Side-chain substitutions in a minibinder against a bromodomain-containing protein

The binder covered a largely helical surface of its target, a bromodomain-containing protein from Amniota, where nonpolar side chains lay among charged and polar ones. All structures and binding effects described here were computed, not measured.

Target sequence: MELQLTPFTVLLRSVLDQLQEKDSARIFAQPVNLKEVPDYLDHIKHPMDFSTMRKRLDAQGYKNLSEFEEDFNLIIDNCMKYNAKDTIFYRAAVRLRDQGGVNQVLEVLKKKVQH

Starting binder, with 72 residues and three helices: SDEEEKKFRKEALKLFTELDKAKERLEEAKEAGGGDEEGIKEARREIQRVRQKIFEVIDKYPPAFIRVFFSP

This is the structural model for those sequences.
């Protein structure tokens, strides 16, 4: 059962679904496990992941695209800060940044409007 | 309804066109002799303003319509 959502939240859900589809390996699907990575918070002050974004979205906690984009950028930036450049994690963040930015998702939505 | 969809497409397409123009101005400002810092700031403000207008148009339509229109 879904809560009644505003049109803005409905759009952001579609955007979030499309962004998460680009993370096919689900590297960013859940928070970093602090038991497995005990030093993570020494370097990353604001952890973020898709499940956390989805919880905030479902609670209608995003007032505008900027707030949503800030959280998405945290996913990317945290990963690129914590992991070395020669890791699959770093490269996955680069691919997600290049393929999945909010502006690029808006281009997909523009195409739906045009058709 | 077909009329509701046509109205939405017209309004949204106009704003997406404005967004494209604002992005073009941003790129032009970045390329101007190593970057026109004031031009870059102004272009970014315009992009945010147009994004907000897109949000406002979408909010005029019922959630059920938006859900169907933007579903995969």
């Amino acid at each position: 059962m879904e809560l009644q959502l505003t049109p803005f939240t409905v759009l952001l859900r579609s955007v979030l679904d499309q962004l998460q589809e680009k993370d096919s390996a689900r590297i960013f699907a859940q928070p970093v496990n602090l038991k497995e990575v005990p030093d993570y918070l020494d370097h990353i002050k604001h952890p973020m992941d898709f499940s956390t974004m989805r919880k905030r979205l479902d609670a209608q906690g995003y007032k505008n695209l900027s707030e949503f984009e800030e959280d998405f950028n945290l996913i990317i930036d945290n990963c690129m800060k914590y992991n070395a450049k020669d890791t699959i994690f770093y490269r996955a963040a680069v691919r997600l940044r290049d393929q999945g930015g909010v502006n690029q998702v808006l281009e997909v939505l523009k195409k739906k409007v045009q058709h | 309804s077909d009329e509701e969809e046509k109205k939405f497409r017209k309004e949204a397409l106009k704003l997406f066109t404005e967004l494209d123009k604002a992005k073009e101005r941003l790129e032009e400002a970045k390329e101007a002799g190593g970057g026109d810092e004031e031009g870059i700031k102004e272009a970014r403000r315009e992009i945010q303003r147009v994004r907000q207008k897109i949000f406002e148009v979408i909010d005029k339509y019922p959630p059920a319509f938006i859900r169907v229109f933007f579903s995969p």

Each candidate was built on, and compared with, the best design so far, called the baseline. Substitutions always refer to the binder.

The first candidate combined A12->E and S71->M. A12, in helix 1, had rested against target V113, while S71, in the terminal loop, had made a backbone hydrogen bond to target K112. The predicted interface became far weaker, and no reliable binding arrangement emerged. A carboxylate beside valine may have been costly, but neither substitution was tested alone.

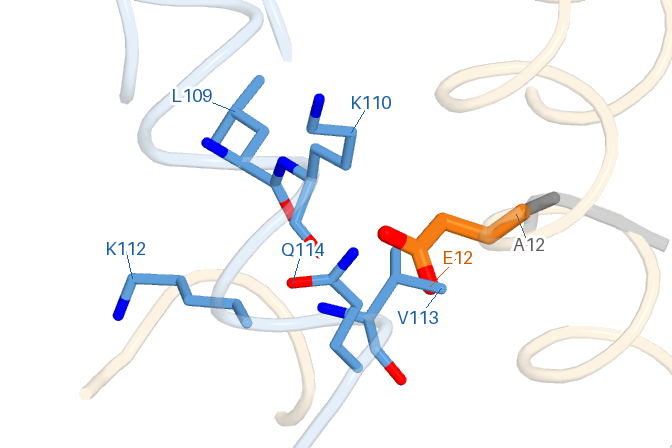
A12->E overlaid on the baseline pose near target K112 and V113, with the old side chain gray, the new one orange and target residues blue. The close-ups each come from a single predicted structure, whose polar contacts are dashed; the discussion ignores those that don't recur across predictions.

F55->V and Y61->V came next. F55, in helix 2, had packed against target F8, and loop residue Y61 had grazed target P7. In silico, affinity declined sharply, and the binder could not be placed with confidence. Removing two aromatic rings may have cost packing at the interface or within the binder.

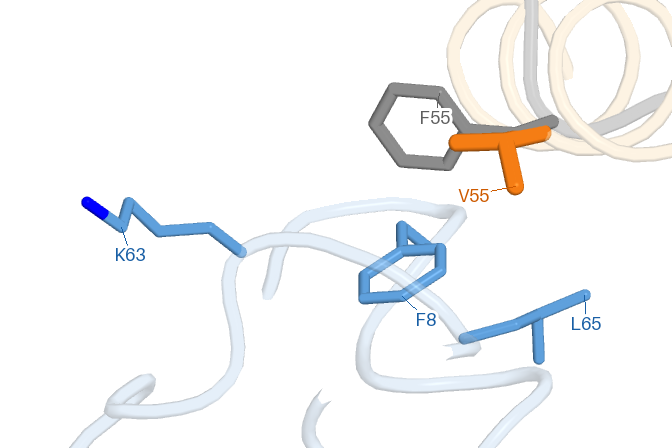
F55->V overlaid on the baseline pose near target F8, K63 and L65.

R44->E reversed a helix 2 charge that had no persistent target partner. It was expected to leave the complex essentially unchanged. The glutamate also found no partner, which probably explained the tolerance despite small packing changes elsewhere. The baseline was kept.

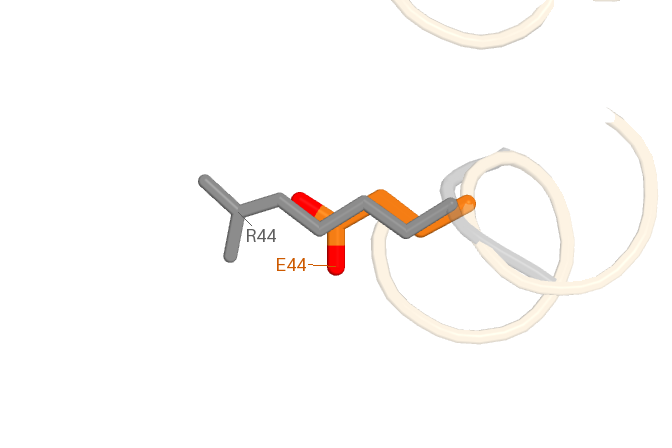
R44->E, with no target residue close enough to draw.

D20->W and Y61->I replaced a helix 1 aspartate, salt-bridged to target K110 but close to the like-charged E107, and the tyrosine skimming target P7. Carrying both, the binder was predicted to bind far worse, with no dependable pose. Tryptophan could not preserve the salt bridge, although loss of Y61 was again a possible cause.

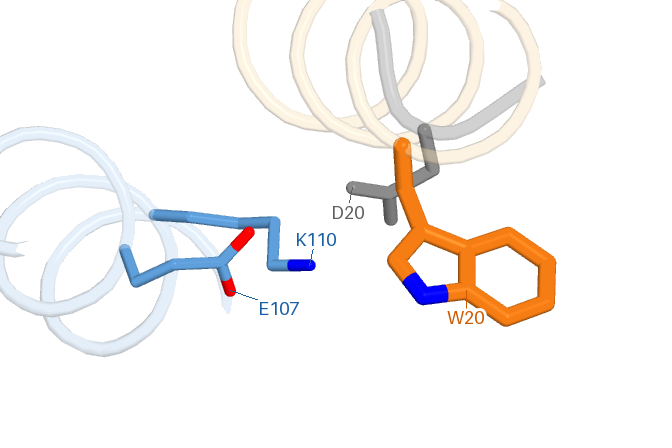
D20->W overlaid on the baseline pose near target E107 and K110.

P62->L and F69->I both lay in helix 3, where P62 had only brushed target P7 and F69 had covered target K112 and V113. Together they greatly strengthened modelled binding. The binder shifted, bringing L62 onto target F8 and I69 onto target V108 and L109. Binder F8 and L13 gained contacts with target L109 and V113, respectively, and binder D20 no longer sat close to target E107. The aliphatic pair plausibly seated the helix better on this nonpolar surface, though their separate contributions were unknown. This candidate became the baseline.

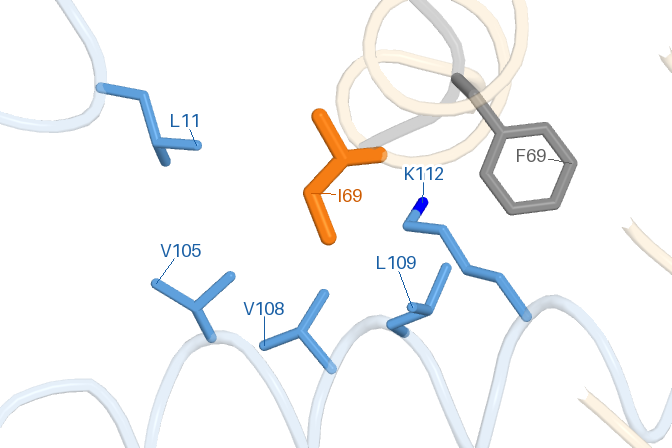
F69->I near target L11, V105, V108, L109 and K112, with the old binder overlaid on the new pose.

K41->R altered a helix 2 residue with no lasting target contact. Neither the candidate nor the baseline was the better predicted binder. Arginine preserved the charge and likewise stayed off the interface, and it was not adopted.

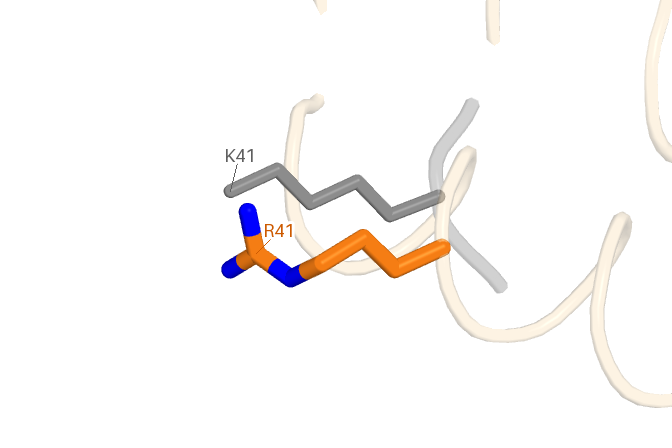
K41->R, with no target residue within drawing range.

L13->A shortened a helix 1 side chain lying against target V113 and Q114. The computed interface became neither stronger nor weaker, so leucine was retained. Alanine still reached V113, and binder A12 now touched it too, perhaps compensating for the lost bulk.

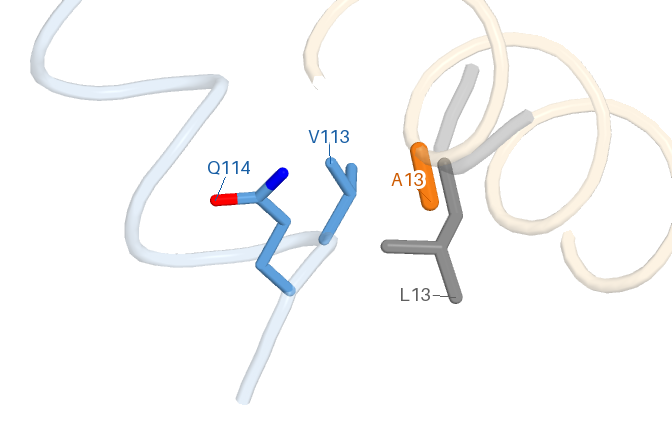
L13->A beside target V113 and Q114.

R9->H and D20->N changed two polar anchors of helix 1, a hydrogen bond to the backbone of target K112 and the salt bridge to target K110. Modelled affinity fell far below the baseline, and the binder's placement became uncertain. Histidine has less reach than arginine and asparagine lacks a charge, so either anchor, or both, may have been lost.

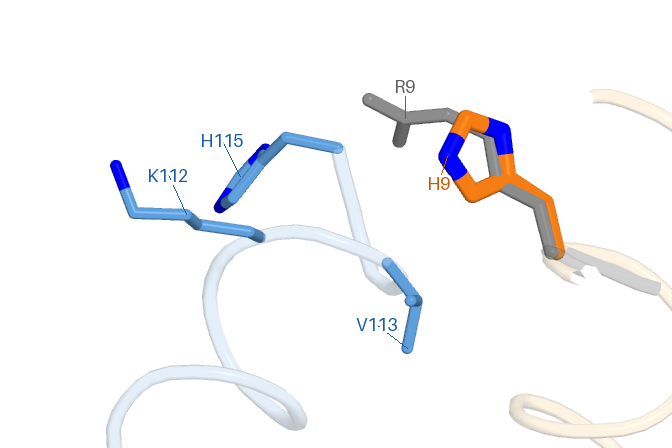
R9->H overlaid on the baseline pose near target K112, V113 and H115.

F16->Y was paired with S71->E. F16, in helix 1, had nestled among target L106, L109, K110 and V113, and the S71 backbone had bonded to target K112. The pair was expected to weaken the complex severely, and no trustworthy pose was found. Burying a hydroxyl among nonpolar groups was one possible penalty, but the glutamate's effect could not be separated from it.

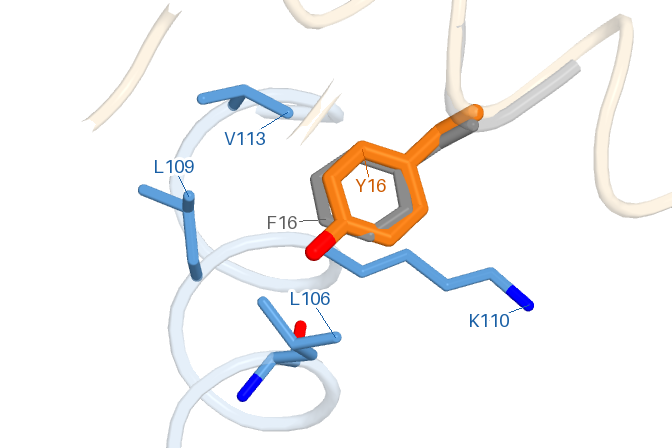
F16->Y overlaid on the baseline pose near target L106, L109, K110 and V113.

S71->K and P72->A changed the last two residues, which had met target K112 through a backbone hydrogen bond and a glancing contact, respectively. With these, the binder was predicted to bind much like the baseline, which stayed in place. Both contacts survived, consistent with an interaction that did not require the serine side chain.

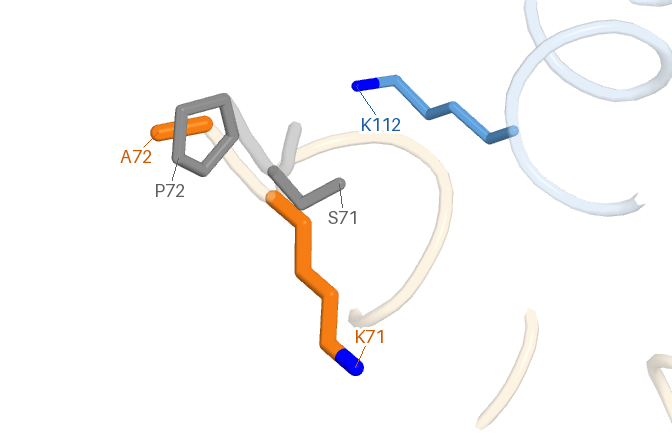
S71->K and P72->A beside target K112.

F65->V removed a helix 3 ring that had spanned target L11, V105 and L109. It weakened computed binding. Valine reached only L109, and binder I69 lost touch with target V108. The smaller side chain apparently left this hydrophobic patch underfilled.

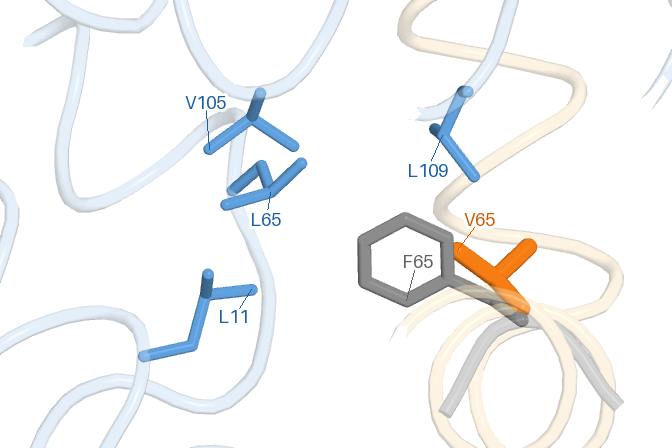
F65->V near target L11, L65, V105 and L109.

F16->V and I58->M replaced the ring contacting target L106, L109, K110 and V113 and a helix 2 isoleucine contacting target L65 and L109. Of the two designs, the baseline was the better predicted binder. V16 reached target Q114 but lost L106 and V113, while M58 kept only target L65. Binder F55 and F65 also lost contacts, suggesting generally looser packing attributable to either substitution.

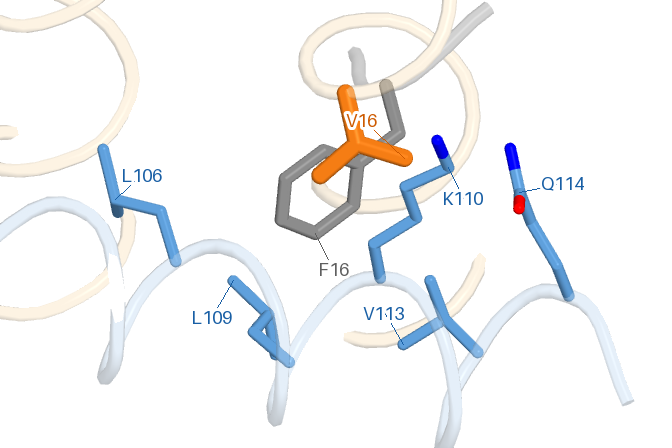
F16->V near target L106, L109, K110, V113 and Q114.

L13->W and D20->Y placed aromatic rings where leucine had met target V113 and Q114 and aspartate had paired with target K110. The modelled interface became much weaker, with no convincing arrangement of the complex. Crowding at position 13 and loss of the salt bridge were both plausible causes.

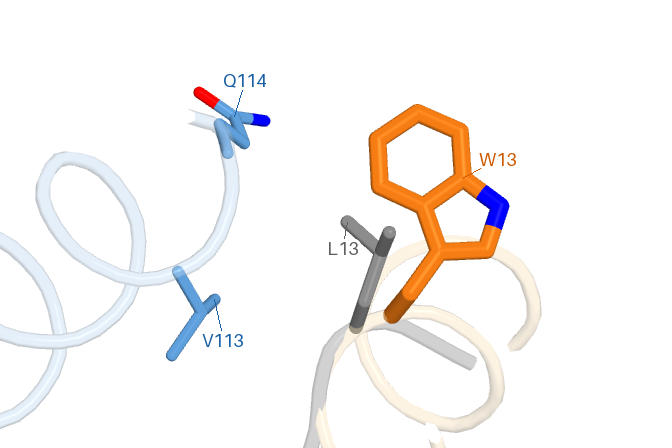
L13->W overlaid on the baseline pose near target V113 and Q114.

K23->Y replaced a helix 1 lysine that had formed a salt bridge with target E107. In silico, affinity was on par with the baseline, and the substitution was not kept. Tyrosine only skimmed target N103, suggesting that the lost ion pair had contributed little.

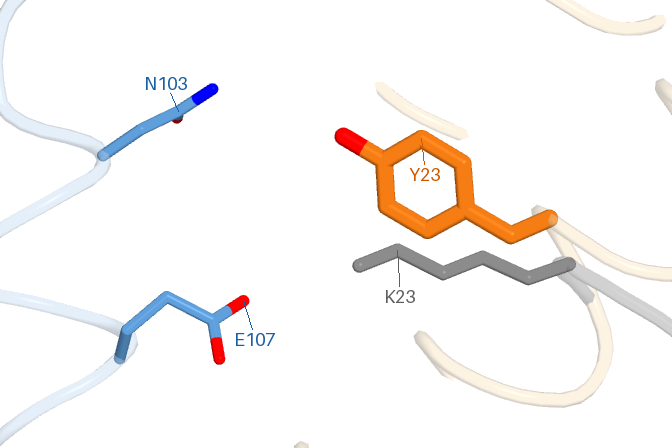
K23->Y near target N103 and E107.

F55->I altered the helix 2 residue that by then lay against target L65, E69, V102 and L106. It was expected to strengthen the complex. Isoleucine gave up L106 and gained target S66, while binder D59 formed hydrogen bonds to target S66 and to the backbone of target L65 and S66. The more compact side chain may have let the helix settle closer. Valine had also been compact, but was tested before the pose shifted and alongside Y61->V. This candidate became the baseline.

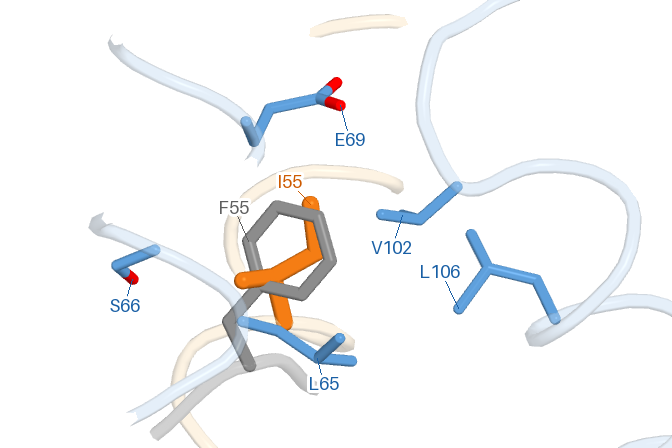
F55->I among target L65, S66, E69, V102 and L106.

F16->D and R51->I replaced the ring in the target's L106, L109, K110 and V113 patch and a helix 2 arginine that had paired with target E69, hydrogen-bonded to N103 and packed against L106. Carrying them, the binder was predicted to bind worse than the baseline. D16 gained a salt bridge to target K110 and a hydrogen bond to Q114 but lost the leucine and valine contacts, and I51 retained only target L106. The new polar bonds apparently did not offset the combined losses.

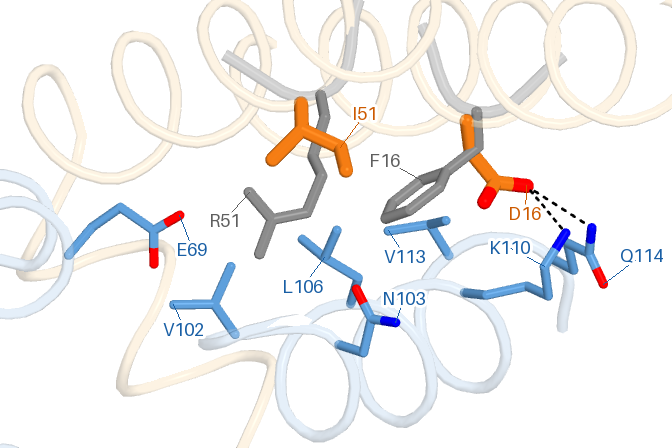
F16->D and R51->I near target E69, V102, N103, L106, K110, V113 and Q114.

The best design overall carried F55->I, P62->L and F69->I. It had a confidently modelled interface and far better predicted binding than the starting binder.

Final sequence: SDEEEKKFRKEALKLFTELDKAKERLEEAKEAGGGDEEGIKEARREIQRVRQKIIEVIDKYLPAFIRVIFSP

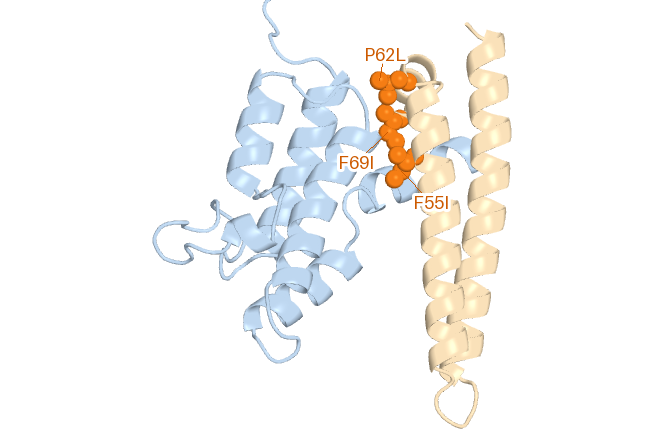
The final complex, with the target pale blue, the binder pale orange and side chains differing from the start as orange spheres.

The predictions favored a binder that covered the target's nonpolar surface with well-matched side chains. These were aliphatic residues at binder positions 62 and 69, against target F8, V108 and L109; isoleucine at 55, beside target L65 and V102; and a ring as large as phenylalanine at 65, over target L11, V105 and L109. They also supported keeping binder F16 and I58 around target L109, and the polar links from binder R9, D20, R51 and D59 to target K112, K110, E69 and S66, respectively. However, F16, I58, R9, D20 and R51 were only changed in pairs, and D59 was never varied.

Binder positions 23, 41, 44, 71 and 72 tolerated some change without predicted gain, as did position 13 when made smaller. The predictions argued against shrinking F65 and, less directly, against replacing F16 or Y61, removing the charge of D20, or placing charge or great bulk beside target V113 at binder positions 12 and 13.